The starting design is a 125-residue nanobody (VHH) set against a LAGLIDADG homing endonuclease domain-containing protein from Candidatus Acetothermia bacterium.

The target sequence, possibly one domain of that protein: MNGRFSRPGAAAPPDATVIWVETQDEALHFIDGVLMATDGLANVRRKYRVEKGRKLYKLYVSPQGVEDVLALLSRAARYVPIGEIRVEG

The starting nanobody: EVQLQASGGGFVQPGGSLRLSCAASGYRSYFPAVGWFRQAPGKEREFVSAIERDEGSTTYYADSVKGRFTISRDNSKNTVYLQMNSLRAEDTATYYCAPAIIGINGIRPLSSDYWGQGTQVTVSS

The two are predicted to dock like this:
Amino acid sequence: MNGRFSRPGAAAPPDATVIWVETQDEALHFIDGVLMATDGLANVRRKYRVEKGRKLYKLYVSPQGVEDVLALLSRAARYVPIGEIRVEG
Amino acid sequence: EVQLQASGGGFVQPGGSLRLSCAASGYRSYFPAVGWFRQAPGKEREFVSAIERDEGSTTYYADSVKGRFTISRDNSKNTVYLQMNSLRAEDTATYYCAPAIIGINGIRPLSSDYWGQGTQVTVSS
């Protein structure tokens, strides 16, 4: 339970891993739905960063859940447009 | 940090063969797929081949290399190989390996910021 994001809109724990996902607003709804089924492994933010014309959306991911989240994003990429995925620290 | 290192490039005559290696290190060896991409001078990087980590190790090839290139994986060494046979001048490029995503927009690198150092393949008579 520690390190999981159980509340919508809650601030990420200090030890959360940040993942940036290149995608679109519409695809983000699908991704958010998939992640909500993971019992708090990740929290998607509506905030995005623009890099060379591309939108990257921030996810806060529990350190233990990074592999699971990457697997879920890879599966989601078969249904919605997902480009670059960047894992930070 | 992600670290994939491509090696095995060199000079070869048309019709020759080379085997490239892509060694993964660090704690992020859990990538769902690894892909080979190449870039010739003045051209954009293009997809060459990819292999999934999942059981079955599904393989993918660009049309231009099908039947000539074979991608494989050695899990004991955490290494992906690209066997390149029947090489042509058009295969001349810098070859990069990177984690890959197999998606509806095609096969793409996981991150454009982690290409690492490529390995040069030059096919010339």

Numbering runs sequentially along each chain, not by an antibody scheme. All structures, and all verdicts on whether a change helps, harms or preserves binding, are computed rather than measured.

The nanobody lies across a helix, a loop and a strand of the target. On the helix, binder Y30 rests against E67 and L70, binder P32 meets S74, and binder E52 forms a salt bridge with R78. In CDR3, I104 makes a backbone hydrogen bond with target A77 and covers R78 through P81. Along the strand, binder I101 and L110 meet I85, while binder S111 and S112 hydrogen-bond to E84. Binder D113 pairs with target R86, and binder R28 leans on V87.

Each round alters the parent sequence, meaning the best design so far.

## Round 1: I104P + L110W

Relative to the parent sequence, I104P + L110W leaves the predicted interaction about as strong. Proline, which lacks an amide hydrogen, loses the backbone bond to target A77 and rests only on R78. Tryptophan gives up a backbone bond to target I85 but reaches L70, and binder Y114 bonds to the V87 backbone. Gains may offset losses. Neither change is kept.

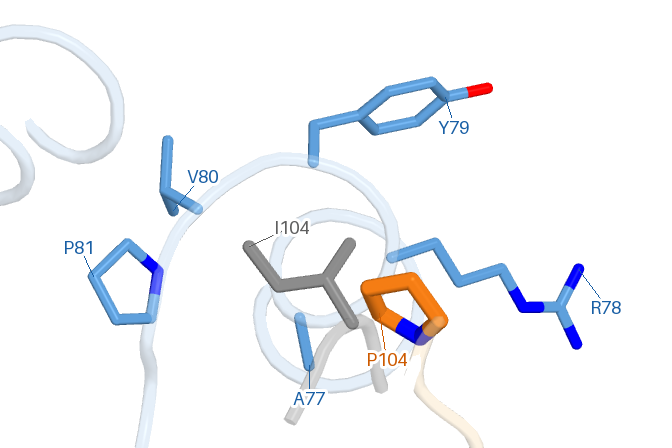
I104P beside target A77 through P81, with the old side chain gray, the new one orange and target residues blue. Here and below, any dashes link polar atoms that lie close in one sampled model; a bond that most other predictions lack is treated as absent in the text.

## Round 2: R28Y + I102T

Given R28Y + I102T, the variant is expected to fall short of the parent sequence in binding. Beforehand, R28 in CDR1 lies against target V87, and I102 in CDR3 grazes S74, A77 and R78. The variant cannot be placed reliably on the target, so contacts cannot explain the loss. Both changes are dropped.

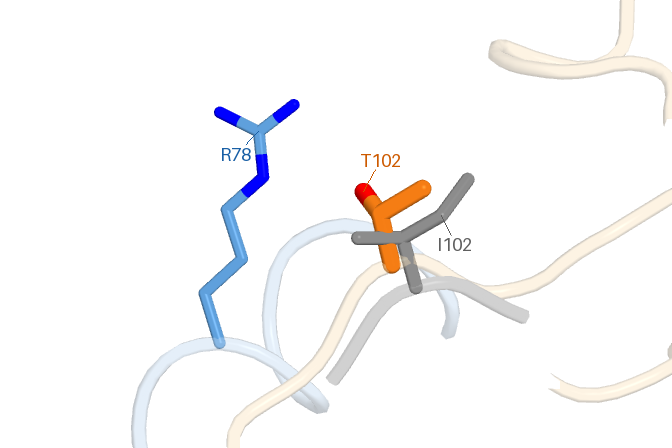
I102T beside target R78.

## Round 3: N105L + D113N

The binder with N105L + D113N is predicted to bind more avidly than the parent sequence. Where N105 only brushes target P81, leucine settles against P81 and I82. N113 trades the salt bridge with target R86 for contact with V87 and a hydrogen bond to its backbone, and removes a negative charge near E84. Binder S111 moves its hydrogen bond from target E84 to the I85 backbone, while binder L110 stops pressing on I85.

Nonpolar burial and reduced repulsion could both contribute. The pair is carried forward.

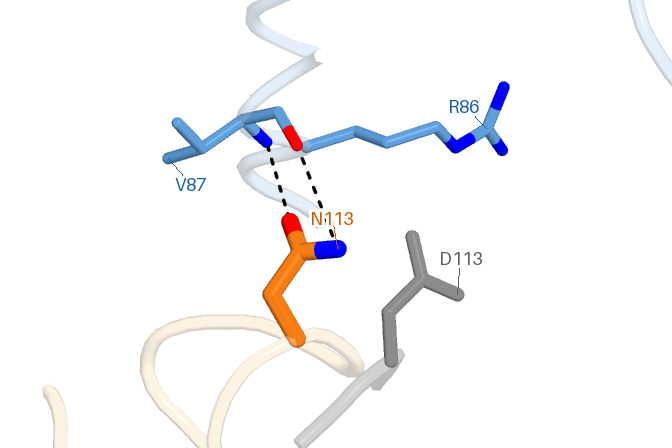
D113N beside target R86 and V87, with the old binder laid onto the new pose.

## Round 4: L105S

Compared with the new parent sequence, L105S weakens the predicted interaction. Small, polar serine scarcely reaches target P81 and I82. This single change suggests that covering the nonpolar loop matters in its own right, and leucine stays.

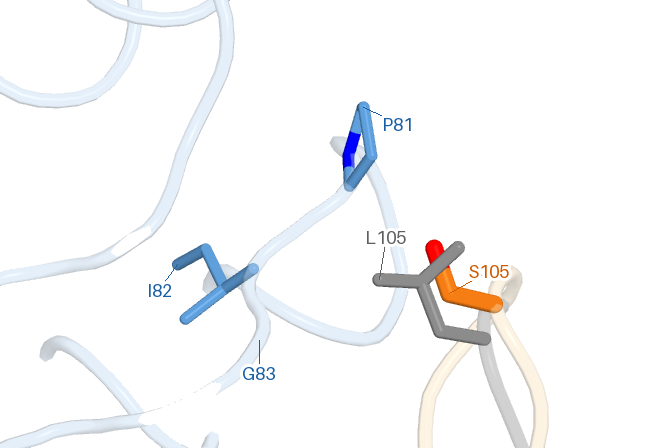
L105S beside target P81, I82 and G83.

## Round 5: P32D + I101M

With P32D + I101M, the variant is expected to surpass the parent sequence in binding. Binder I101 by now sits on target S74 and A77; the longer, flexible methionine keeps these and extends to I82 and I85. In CDR1, D32 leaves target S74 and lies loosely near the positive R75 and R78. Binder L110 gains contact with S74, and binder S112 forms a backbone bond with I85.

Better filling between helix and strand is plausible, as is charge attraction, but the effects are not separated. Both changes are kept.

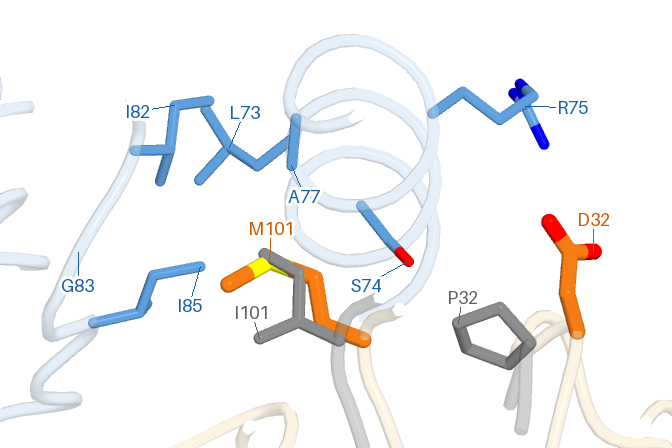
I101M and P32D with nearby target residues, including S74, R75, A77, I82 and I85.

## Round 6: S111V

The binder with S111V is predicted to bind far more avidly than the parent sequence. Serine at this CDR3 position now only skims target I85, R86 and V87. Valine fits against both L70 on the helix and V87 on the strand, although binder N113 eases away from V87. The large gain probably comes from putting a compact hydrophobic group between nonpolar side chains. V111 joins the parent sequence.

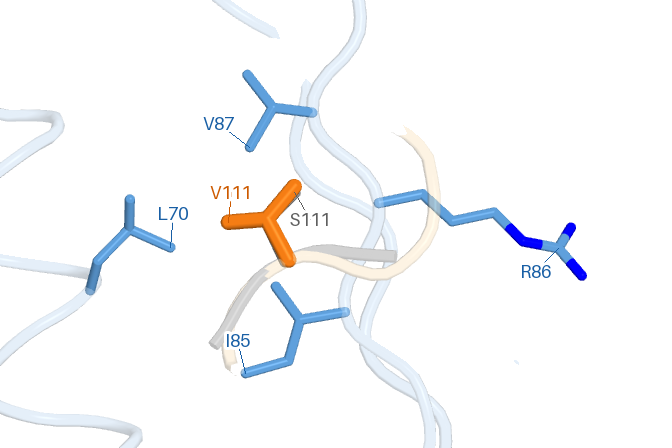
S111V among target L70, I85, R86 and V87.

## Round 7: L110N

Relative to the parent sequence, L110N makes the modelled interaction weaker. Leucine rests on target S74, whereas asparagine makes only glancing contact with L70, S74 and I85. A polar amide probably suits these largely nonpolar surroundings poorly. Binder Y30 picks up target A71, but the change is discarded.

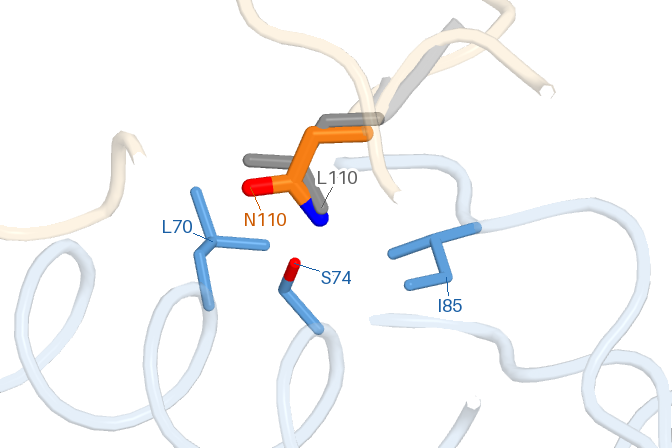
L110N near target L70, S74 and I85.

## Round 8: A100V + G103D

Given A100V + G103D, expected binding falls far short of the parent sequence. Binder position 100 grazes target S74 either way. G103 lies close to target A77 and R78, yet aspartate finds no lasting partner. Binder I104 loses its backbone bond to A77, and binder M101 and Y30 come away from S74 and E67, respectively.

New contacts from binder R108, L110 and S112 do not compensate. CDR3 may be distorted, and neither change is kept.

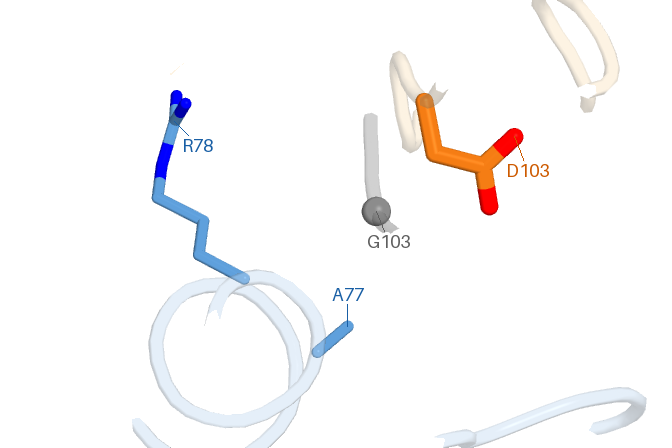
G103D near target A77 and R78.

## Round 9: I104L + L110A

The binder with I104L + L110A is predicted to bind less avidly than the parent sequence. L104 preserves the backbone bond to target A77 but exchanges P81 for Y79. The short A110 loses close contact with target S74. A salt bridge that binder D32 now makes with target R75 in the parent also disappears. Either change could be responsible, and both are set aside.

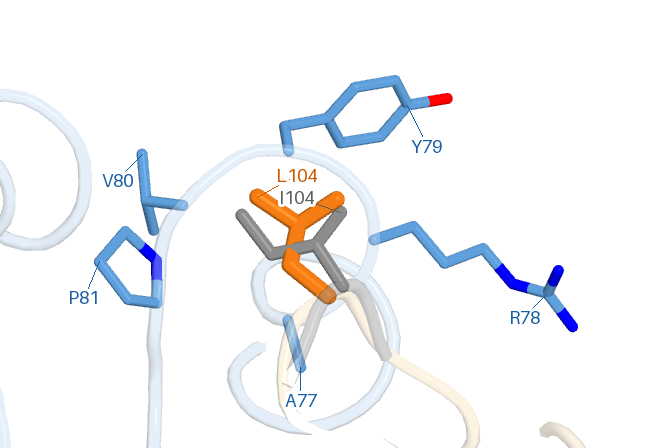
I104L beside target A77 through P81.

## Round 10: E55D + I102V

Against the parent sequence, E55D + I102V makes the computed interaction neither clearly stronger nor weaker. Position 55 in CDR2 has no stable target contact with either acid, and binder position 102 only brushes S74 and R78 before and after. Conservative changes at the margin seem to matter little. The parent sequence stands.

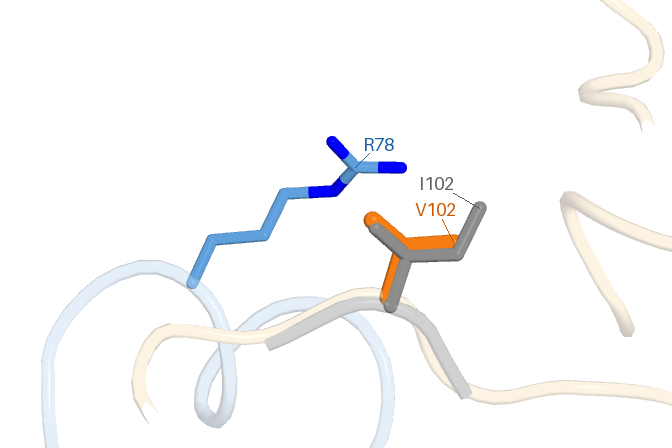
I102V beside target R78.

## Round 11: I104Y

With I104Y, the variant is expected to bind less well than the parent sequence. Tyrosine retains the backbone bond to target A77 and contact with V80 and P81, but no longer lies against R78. The bridge from binder D32 to target R75 is also lost. The larger ring apparently fits the helix end less well, so isoleucine stays.

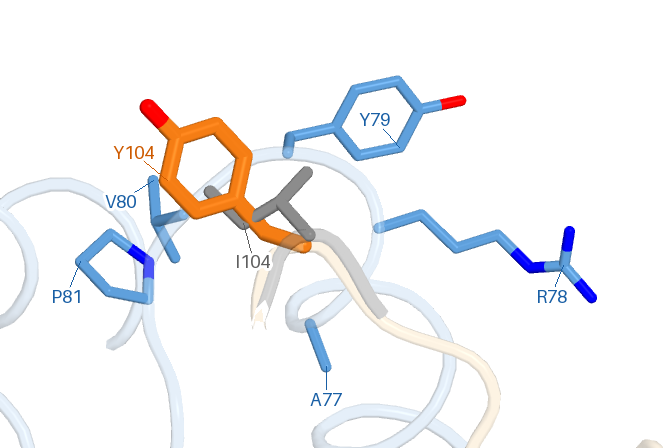
I104Y beside target A77 through P81.

## Round 12: G103Y

The binder with G103Y is predicted to bind far less avidly than the parent sequence. Glycine sits lightly by target A77 and R78, and the variant has no dependable placement from which to read contacts. Together with round 8, this suggests that CDR3 needs glycine's small size or backbone freedom here. G103 is retained.

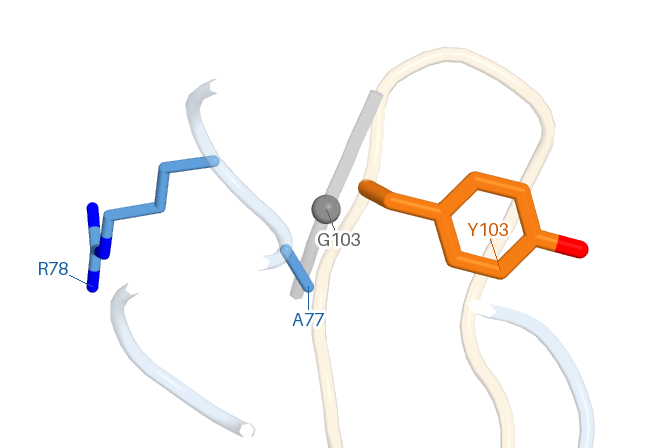
G103Y near target A77 and R78.

## Round 13: I104P + S112Y

Relative to the parent sequence, I104P + S112Y makes the predicted interaction much weaker. Proline again loses the backbone bond to target A77, along with V80 and P81. Y112 keeps its backbone pairing with target I85 and adds contact with R86, but lacks serine's side-chain bond to the I85 backbone.

New links from binder E1 to E67 and binder D32 to R78 do not make up the difference. Since I104P is tolerated alongside L110W in round 1, proline alone cannot safely be blamed. Both changes are dropped.

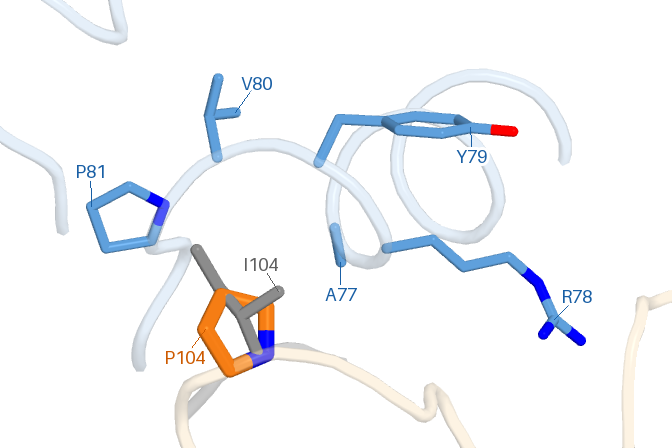
I104P beside target A77 through P81.

## Round 14: N113W

Given N113W, the variant is expected to trail the parent sequence in binding. Asparagine lies along target R86 and hydrogen-bonds to the V87 backbone. Tryptophan instead leans on V87, which binder V111 ceases to cover. The ring may displace a useful contact, despite new links from binder R28 to E67 and binder S112 to E84. N113 stays.

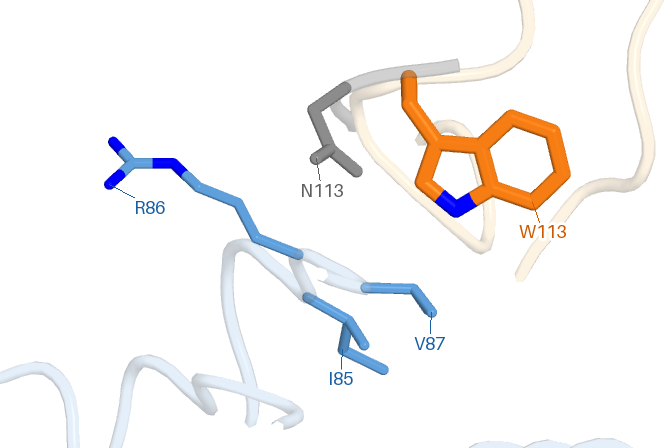
N113W beside target I85, R86 and V87.

## Round 15: D32Y

The binder with D32Y is predicted to bind about as avidly as the parent sequence. The salt bridge to target R75 gives way to a hydrogen bond with the E67 backbone, so the bridge appears replaceable. The change is not adopted.

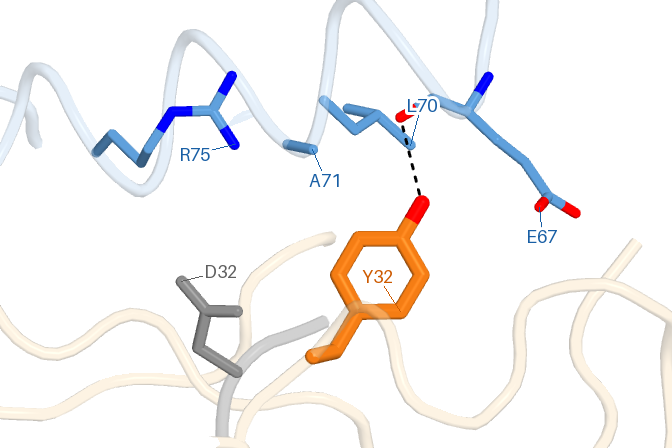
D32Y near target E67, L70, A71 and R75.

## Round 16: Y30R + D32N

Compared with the parent sequence, Y30R + D32N leaves the modelled interaction about level. R30 keeps target E67, loses L70 and forms a salt bridge with D68. Neutral N32 gives up target R75 and merely grazes R78, while binder F31 gains contact with E67. One charge pair may stand in for another. The parent sequence is unchanged.

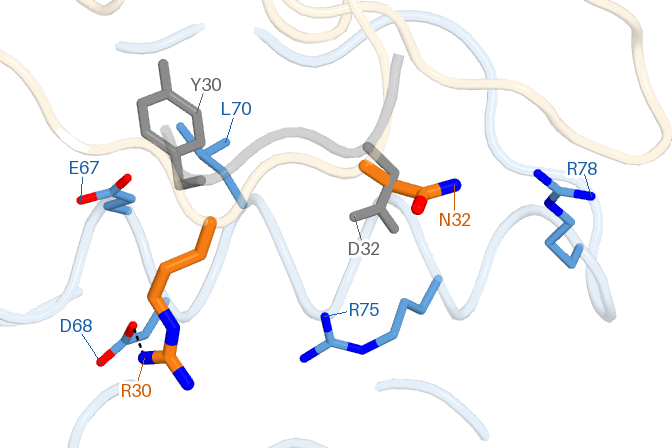
Y30R and D32N near target E67, D68, L70, R75 and R78.

## Round 17: M101N + V111L

With M101N + V111L, expected binding drops far below that of the parent sequence. N101 holds only target S74, losing A77, I82 and I85. L111 leaves target L70 and V87 and forms a backbone bond with I85, as binder S112 loses its own. Binder L110 moves from S74 to I85, and binder D32 loses R75.

CDR3 seems to slip along the strand, though the cost cannot be divided between the changes. Neither is kept.

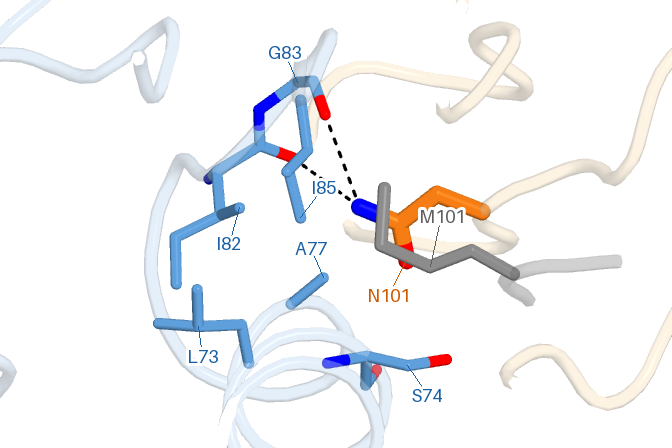
M101N among target L73, S74, A77, I82, G83 and I85.

## Round 18: Y30W

The binder with Y30W is expected to bind roughly as avidly as the parent sequence. Tryptophan stays against target E67 but loses L70. As in round 16, reaching L70 from this CDR1 position seems dispensable. Tyrosine remains.

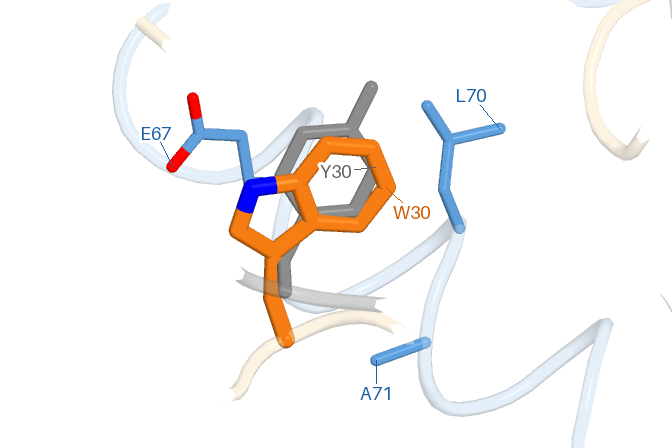
Y30W beside target E67, L70 and A71.

## The resulting design

The best design carries P32D + I101M + N105L + S111V + D113N. It is predicted to bind far better than the starting nanobody, with a confidently modelled interface.

Its sequence: EVQLQASGGGFVQPGGSLRLSCAASGYRSYFDAVGWFRQAPGKEREFVSAIERDEGSTTYYADSVKGRFTISRDNSKNTVYLQMNSLRAEDTATYYCAPAMIGILGIRPLVSNYWGQGTQVTVSS

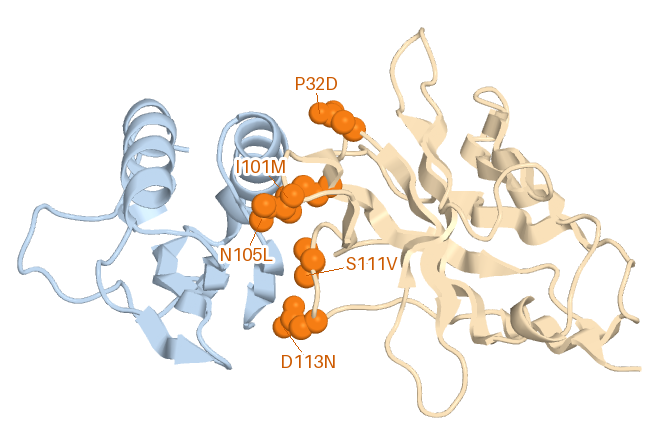
The whole final complex, with the target pale blue, the binder pale orange and side chains that differ from the start as orange spheres.

The predictions favor a CDR3 that lays well-fitted hydrophobic side chains across the target's helix, loop and strand. The clearest case is valine at binder position 111, between target L70 and V87. Single changes also support leucine at 105 over target P81 and I82, leucine at 110 by S74, and isoleucine at 104 at the helix end. Methionine at 101 spans helix and strand, although it is only ever changed together with another residue.

Around this core, the favored design uses small polar residues to bond with the target backbone, binder S112 with I85 and binder N113 with V87, and keeps glycine at 103. Binder D32 and E52 pair with target R75 and R78, but positions 30 and 32 accept other chemistry, and 55 and 102 tolerate conservative changes.

The predictions argue against small polar replacements at the binder's hydrophobic positions, against bulky rings at 104 or 113, and strongly against crowding position 103.